The target is a DUF2262 domain-containing protein, possibly just one domain of it. The site spans several strands and their adjoining loops, mixing hydrophobic side chains with polar and charged ones, many of them acidic. The binder is a nanobody (VHH).

Target sequence: MARFNFTQDPEEPDLWAAENVPAGDGRPPIHVMIQTDGEEPDSGASKVVKGIIDNLDDHILAAAEFLLDNYSYEHCKKLGIEDDQLLQEETAEAMAEKAVLRALWLFDEDGDGYELWFTLPWDPVHTYDVEFEDGAPVSCSVND

Starting nanobody: EVQLVESGGGLVQAGGSLRLSCVASGIGASLDLMAWYRQPPGNERDWVATIIPDETYYADSVKGRFTVSRDNAKNTLYLQMNSLEPEDTATYYCWDFILRIWGQGTLVTVSS

Here is the predicted structure of the unmutated complex.
């Protein structure tokens, strides 16, 4: 089950990362980062990551509600973004279709808090970080 | 130490070309989500280009003249700059969206 190839950050010994983690059919692979106490993530941490990935459809749809708070059709039109890259309806389902998950950041090995990091096709300069607590989204921040 | 190191800057005449390199090192350093920025003398840092797994994006001011590419075997991101103009004079930085770090920059000077 838990079979991620984590590598320790040489400058941040509490941070471990895995790249090219499969995220399910039709999705690009993602980066997974885990904050530890300096020890390698154990099978429990890997099981937490696997559980999140196995439920990504639900996570992404829930995150999309928060991503919508950062969406302005009128602003995108002013930037010259073509209609086929924009939401035709401002719904969570439509946003979930356009948002692309890039990374999962686990704040601790127990999985009590984590972030899903997204990019949006109309914004090439930011990531949109949706924070989850106890499996539910609680906020979205824009990171540049 | 984890870092991004830019190189390839220098003095070039208008109409010339340069290729910048950004070598990434660190934890599972990946060139998946990277950007180039530039800071003209006395001005704010401006976005130049972004590369993601399936797409590249360019600021209007450089579109058609600049190309981003990567070589994963060398952990290197490239910025090919053609048809350079004096207004392209700037310190060029690469940025990694995942690591959230900047390089130290490489200076490009385009003379008339």
């Amino acid at each position: 089950m838990a079979r991620f190839n984590f590598t320790q950050d040489p400058e941040e010994p509490d941070l471990w990362a895995a790249e090219n983690v499969p995220a399910g059919d039709g999705r690009p692979p993602i980066h997974v980062m885990i904050q530890t106490d300096g020890e390698e993530p154990d099978s429990g941490a890997s099981k937490v990551v696997k559980g999140i990935i196995d439920n990504l459809d639900d996570h992404i749809l829930a995150a999309a509600e928060f991503l919508l708070d950062n969406y302005s059709y009128e602003h995108c039109k002013k930037l010259g973004i073509e209609d086929d890259q924009l939401l035709q309806e401002e719904t969570a389902e439509a946003m979930a279709e356009k948002a692309v998950l890039r990374a999962l950041w686990l704040f601790d090995e127990d999985g009590d808090g984590y972030e899903l990091w997204f990019t949006l096709p109309w914004d090439p300069v930011h990531t949109y970080d949706v924070e989850f607590e106890d499996g539910a989204p609680v906020s979205c921040s824009v990171n540049d | 130490e984890v870092q991004l190191v830019e190189s390839g800057g220098g003095l070039v005449q208008a109409g010339g070309s340069l290729r910048l390199s950004c070598v990434a090192s660190g934890i599972g350093a990946s060139l998946d989500l990277m950007a180039w920025y530039r800071q003209p003398p006395g001005n704010e840092r401006d976005w130049v280009a972004t590369i993601i797994p399936d797409e590249t994006y360019y600021a209007d001011s450089v579109k058609g003249r600049f190309t981003v590419s990567r070589d994963n075997a060398k952990n290197t991101l490239y910025l090919q700059m053609n048809s350079l103009e004096p207004e392209d004079t700037a310190t060029y930085y690469c940025w990694d969206f995942i690591l959230r770090i900047w390089g130290q920059g490489t200076l490009v000077t385009v003379s008339s």

Numbering runs sequentially along each chain, not by an antibody scheme. All structures and outcomes here are computational predictions about the interface, not measurements. Each variant is made from the incumbent, the best design so far, and compared with it; every substitution is in the binder.

Q: If the Leu33Glu variant were made in CDR1, would it be predicted to lose grip on the target?

A: Yes, its predicted grip would loosen greatly, so Leu33 stays. The leucine rests against target Arg102, whereas the glutamate variant cannot be placed reliably on the target. An acid might seem a natural partner for arginine, but this position probably needs nonpolar contact with the arginine's long side chain.

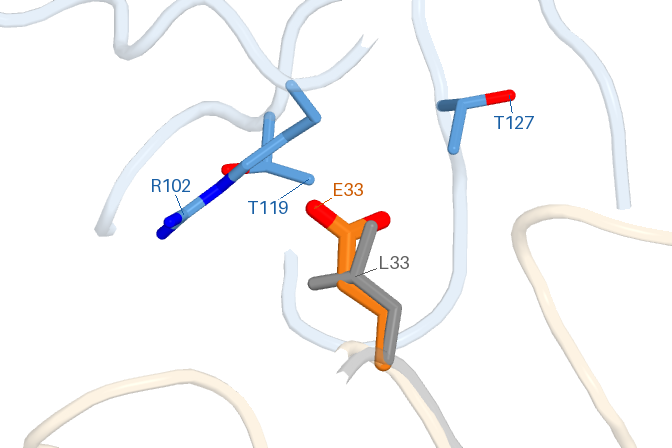
Leu33Glu is laid onto the earlier design's pose near target Arg102, Thr119 and Thr127, with the old side chain gray, the new one orange and target residues blue. The close-ups each come from a single predicted structure, whose polar contacts are dashed; the text follows the consensus of the predictions, so the two can differ.

Q: Does Arg100Leu, in CDR3, leave predicted binding better or worse than the incumbent's?

A: Far worse, and the incumbent stands. Binder Arg100 lies against target Trp117 and Asn143, hydrogen-bonds to Thr127 and forms a salt bridge with Asp129. Leucine can supply neither polar interaction, which may be why no dependable binding arrangement emerges.

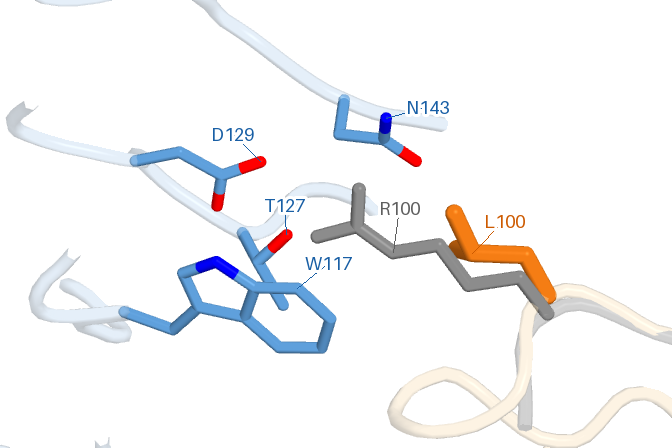
Arg100Leu is laid onto the earlier design's pose beside target Trp117, Thr127, Asp129 and Asn143.

Q: Can Phe97Met, in CDR3, be regarded as beneficial for modelled engagement of the target?

A: No, it is about neutral, and Phe97 is retained. The ring touches target Val125, His126 and Thr127, while methionine keeps only the Thr127 contact. The ring's wider reach apparently adds little.

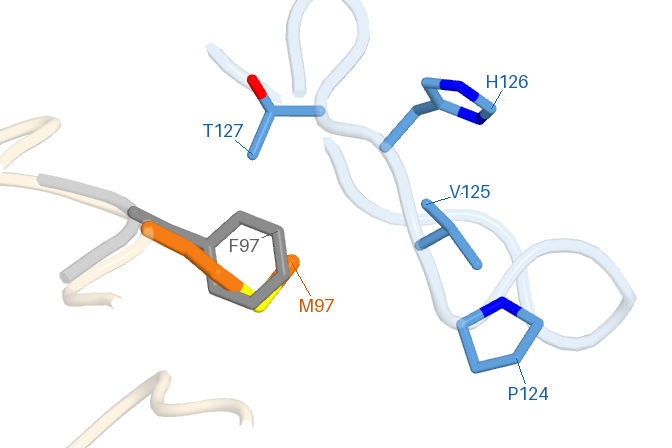
Phe97Met is shown with target Pro124, Val125, His126 and Thr127.

Q: Suppose Ile27Trp were swapped into CDR1. Would that be an upgrade for predicted binding?

A: Yes, an upgrade, and this variant becomes the incumbent. Isoleucine contacts target Gln8, Asp9 and Ala17. Tryptophan keeps these and reaches Thr7, Pro10, Leu15 and Trp16, with hydrogen bonds to the Thr7 side chain and the backbones of Thr7 and Gln8. The broad indole probably helps by covering more of the surface where this loop meets the strand.

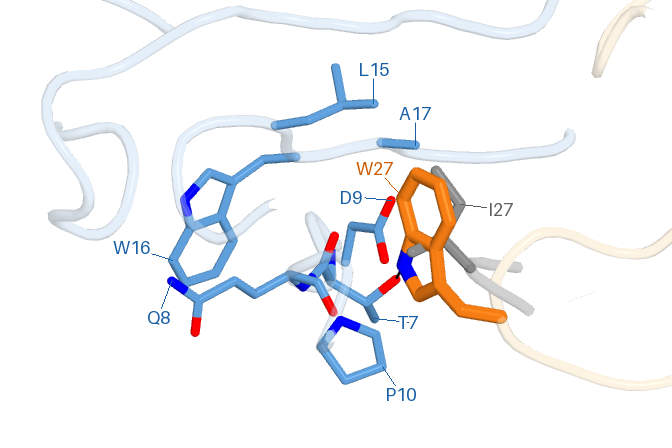
Ile27Trp is shown with target Thr7 to Pro10 and Leu15 to Ala17.

Q: If Ile52Pro, in CDR2, were the only difference from the incumbent, would predicted binding remain the same?

A: Yes, it would remain about the same, so proline is not adopted. Isoleucine only grazes target Arg102, and proline sits more closely against it. Elsewhere, a hydrogen bond that the incumbent's Arg100 makes to target Asn143 disappears, so a small gain and a small loss may cancel.

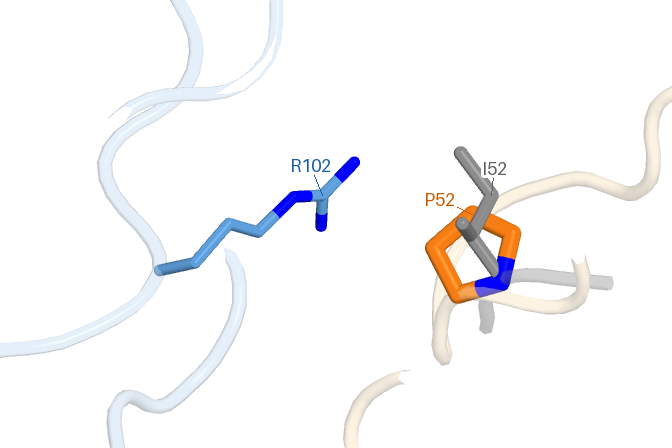
Ile52Pro is shown beside target Arg102.

Q: If a variant combined Asp32Gln in CDR1 with Thr50Arg in CDR2, would it be expected to lose grip?

A: Yes, its predicted grip would loosen sharply, and neither substitution is kept. In the incumbent, Asp32 hydrogen-bonds to target His31, while Thr50 touches target Pro124 and hydrogen-bonds to its backbone. The variant yields no trustworthy model of the complex. Longer side chains may disrupt these close polar contacts, but the loss cannot be assigned to either substitution alone.

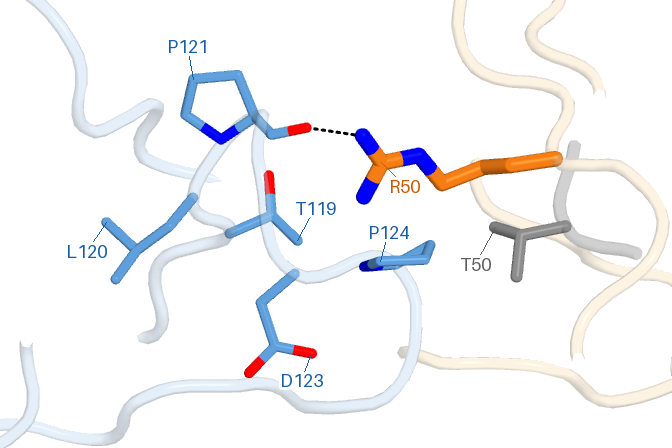
Thr50Arg is shown with target Thr119, Leu120, Pro121, Asp123 and Pro124.

Q: Does Trp27His, in CDR1, leave computed binding better or worse than the incumbent's?

A: Worse, so Trp27 stays. Histidine still touches target Thr7 and hydrogen-bonds to the Gln8 backbone, but gives up the hydrogen bonds to Thr7 and the packing along Gln8 to Pro10 and Leu15 to Ala17. Together with the isoleucine result, this suggests that a large surface matters here and that a small aromatic ring is not enough.

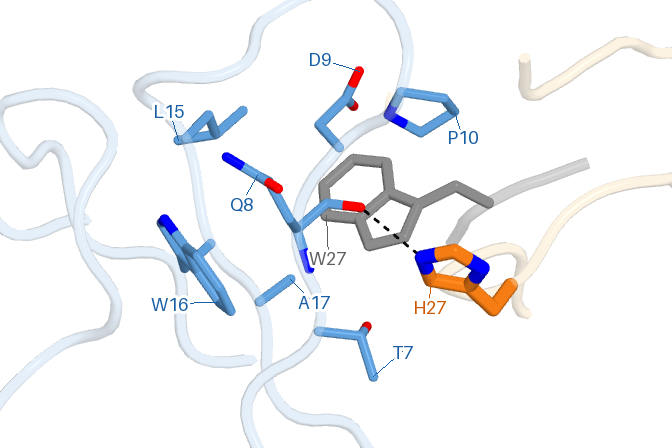
Trp27His is shown with target Thr7 to Pro10 and Leu15 to Ala17.

Q: Can Ile98Thr, in CDR3, be regarded as beneficial for predicted engagement?

A: No, it is highly detrimental and is discarded. Binder Ile98 nestles against His31 and Met33 on a target strand; with threonine, the nanobody's placement becomes uncertain. Both side chains are branched, but threonine is smaller and polar, so it probably covers this patch poorly.

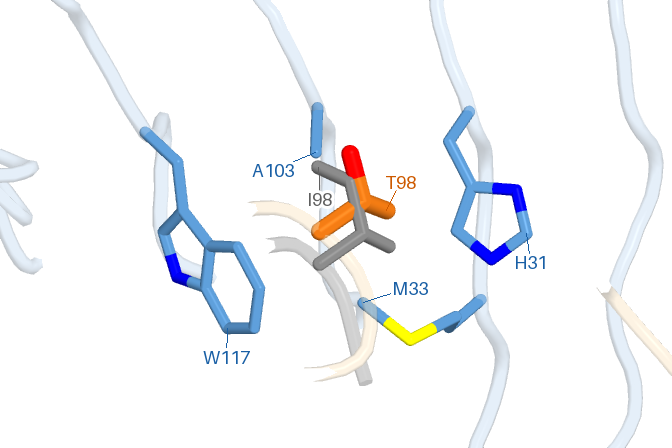
Ile98Thr is shown with target His31, Met33, Ala103 and Trp117.

Q: Suppose Tyr57Phe were introduced in CDR2. Would that be an upgrade for modelled binding?

A: No, more of a wash, and Tyr57 remains. Either ring lies against target Pro124, suggesting that the hydroxyl is dispensable. The hydrogen bond from binder Arg100 to target Asn143 is again lost without evident cost.

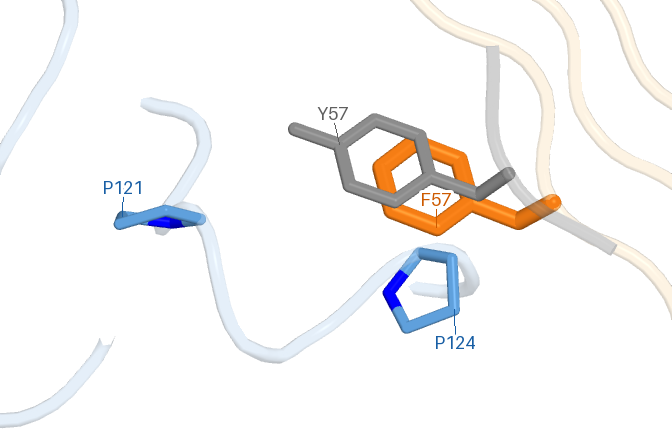
Tyr57Phe is shown with target Pro121 and Pro124.

Q: If Trp95Ala, in CDR3, were the only difference from the incumbent, would predicted binding remain the same?

A: No, it would decrease steeply, so Trp95 is kept. The tryptophan contacts target Asp144, and the alanine variant has no reliably modelled fit. That contact hardly explains so large a loss; the bulky ring may also support the shape of the nanobody's own binding surface.

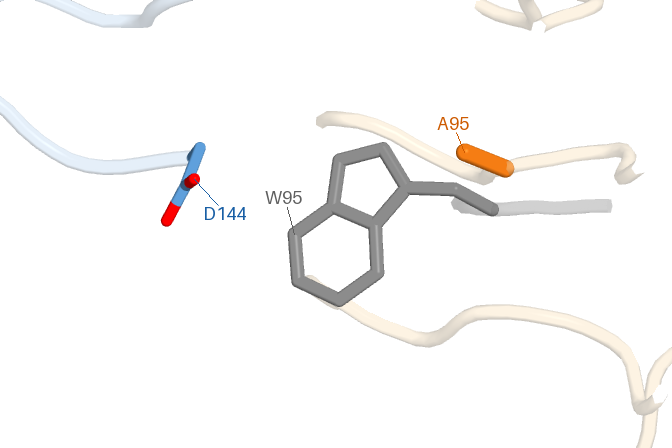
Trp95Ala is shown beside target Asp144.

Q: If the Ile52Leu variant were made in CDR2, would it be predicted to lose grip?

A: No, its predicted grip would tighten, and Leu52 joins Trp27 in the incumbent. Leucine settles against target Arg102, which isoleucine scarcely reaches, and binder Asp54 gains a salt bridge to the same arginine. Proline also contacts Arg102 without benefit, so the gain may depend on leucine's particular shape and the accompanying charge pair.

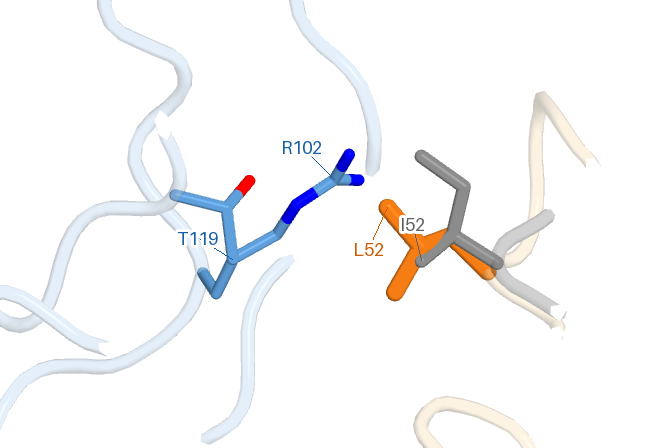
Ile52Leu is shown with target Arg102 and Thr119.

Q: Is predicted binding better or worse than the incumbent's with Tyr57Ile in CDR2?

A: Worse, and the incumbent is unchanged. Isoleucine still touches target Pro124, but the salt bridge between binder Asp54 and target Arg102 is lost. Since phenylalanine is tolerated in the earlier variant, a flat aromatic face probably suits the proline better than a branched chain does, and may help position CDR2.

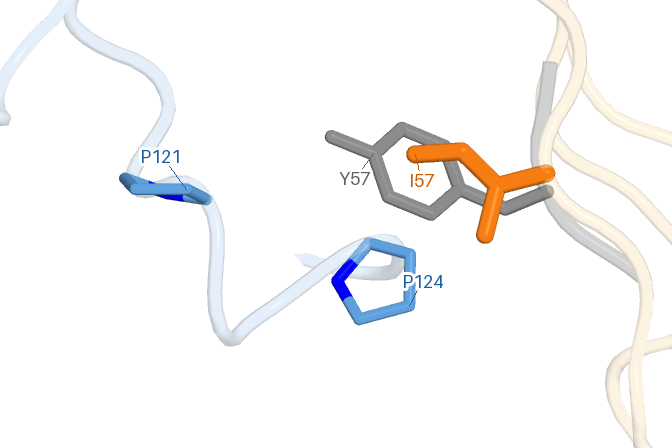
Tyr57Ile is shown with target Pro121 and Pro124.

Q: Can Gly28Arg in CDR1, together with Phe97Tyr in CDR3, be regarded as beneficial for computed engagement?

A: No, the pair is detrimental, and neither is carried forward. Arg28 forms a salt bridge with target Glu19, which glycine only brushes. Tyr97 keeps phenylalanine's contacts with target Val125 and Thr127, reaches Asp144 and hydrogen-bonds to the Val125 backbone. The backbone of binder Ala29 also gains a hydrogen bond to target Glu19.

Meanwhile, binder Trp27 trades its hydrogen bonds to target Thr7 and its packing against Gln8 for a hydrogen bond to Asp9 and contact with Glu19. That shift might be costly, but the contacts do not clearly explain the result, and neither substitution is tested alone.

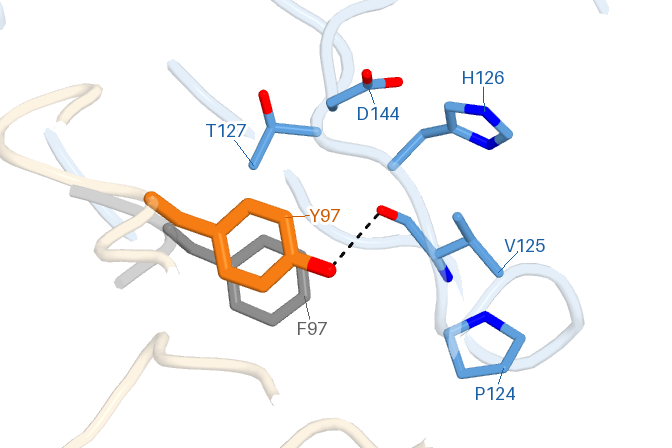
Phe97Tyr is shown with target Pro124 to Thr127 and Asp144.

Q: Suppose Thr50Met were swapped into CDR2. Would that be an upgrade for predicted binding?

A: No, a large downgrade, so Thr50 stays. Methionine still touches target Pro124 but has no hydroxyl to bond with its backbone. Binder Asp32 also loses its hydrogen bond to target His31, although binder Tyr37 gains one to the backbone of target Val125. A short hydrogen-bond donor seems to suit position 50, which also fits the poor showing of the variant containing Thr50Arg.

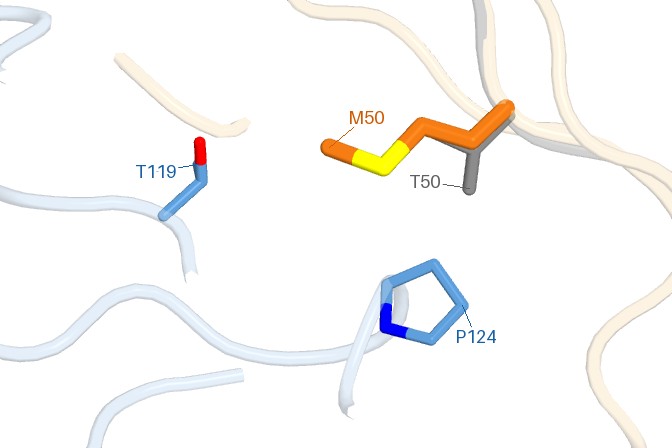
Thr50Met is shown with target Thr119 and Pro124.

Q: If Arg100Gly, in CDR3, were the only change to the incumbent, would modelled binding remain the same?

A: No, it would fall greatly, and Arg100 is retained. Glycine removes the side chain that meets target Trp117, Thr127, Asp129 and Asn143, and no convincing complex is predicted. As leucine also fares badly, the position probably needs arginine's charge and hydrogen bonding, beyond mere bulk.

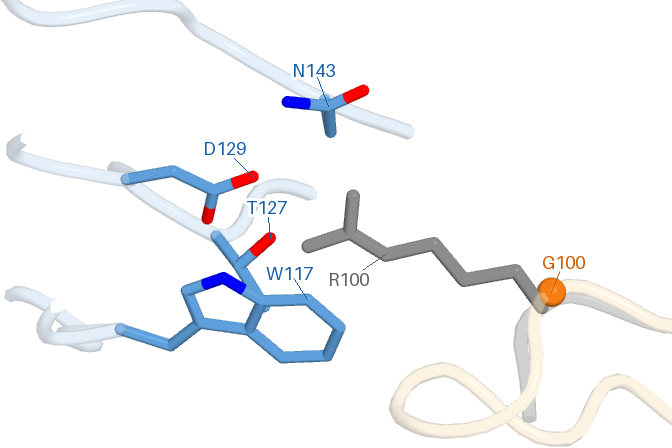
Arg100Gly is laid onto the earlier design's pose beside target Trp117, Thr127, Asp129 and Asn143.

Q: If a variant combined Gly28Tyr in CDR1 with Pro53Asp in CDR2, would it be expected to lose grip?

A: No, its predicted grip would tighten, and both substitutions enter the incumbent. Where glycine hardly meets target Glu19, Tyr28 lies across Ala17, Ala18, Glu19 and His31, hydrogen-bonding to His31 and the backbones of Ala18 and Glu19. Binder Asp53 replaces proline's glancing contact with target Arg102 with a salt bridge.

Binder Leu52 now also reaches target Thr119, while Trp27 loses its hydrogen bonds to target Thr7 and its contact with Trp16. Wider coverage and charge pairing are both plausible reasons for the gain, but their shares cannot be separated.

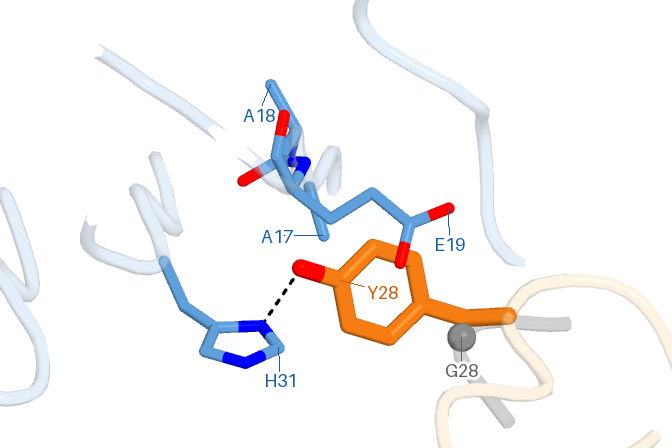
Gly28Tyr is shown with target Ala17, Ala18, Glu19 and His31.

The best design overall carries Ile27Trp, Gly28Tyr, Ile52Leu and Pro53Asp. It is predicted to bind far better than the starting nanobody, and its interface is modelled with confidence.

Final nanobody: EVQLVESGGGLVQAGGSLRLSCVASGWYASLDLMAWYRQPPGNERDWVATILDDETYYADSVKGRFTVSRDNAKNTLYLQMNSLEPEDTATYYCWDFILRIWGQGTLVTVSS

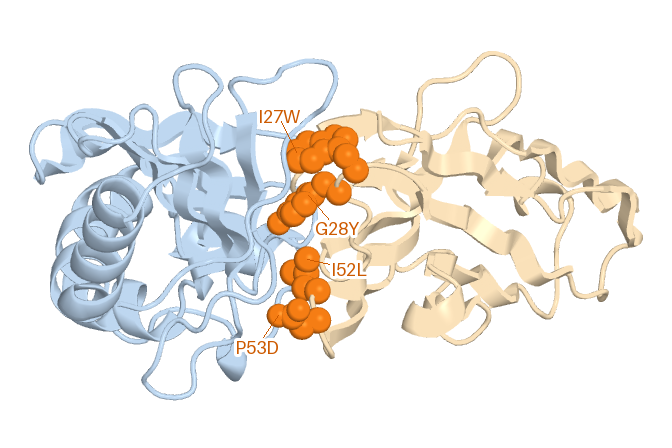
The whole final complex is shown with the target pale blue, the binder pale orange and the side chains that differ from the start as orange spheres.

Against this target, the predictions favor broad aromatic coverage from CDR1: tryptophan at binder position 27, spanning target Thr7 to Pro10, Leu15 and Ala17, and tyrosine at 28, reaching Ala17 to Glu19 and His31. Around target Arg102 they favor leucines at binder positions 33 and 52 and aspartate at 53, though Tyr28 and Asp53 are supported only as a pair. Beside target Pro124 they favor a small hydrogen-bonding threonine at binder position 50 and an aromatic ring at 57. In CDR3 they favor keeping bulky Trp95, hydrophobic Ile98 against target His31 and Met33, and positively charged Arg100 paired with target Asp129; position 97 accepts phenylalanine or methionine.

The predictions argue against smaller side chains at binder positions 27 and 95, an acid at 33, a long side chain at 50, a branched aliphatic one at 57, a small polar one at 98 and loss of the arginine at 100. They also disfavor Arg28 combined with Tyr97, despite the contacts that pair adds.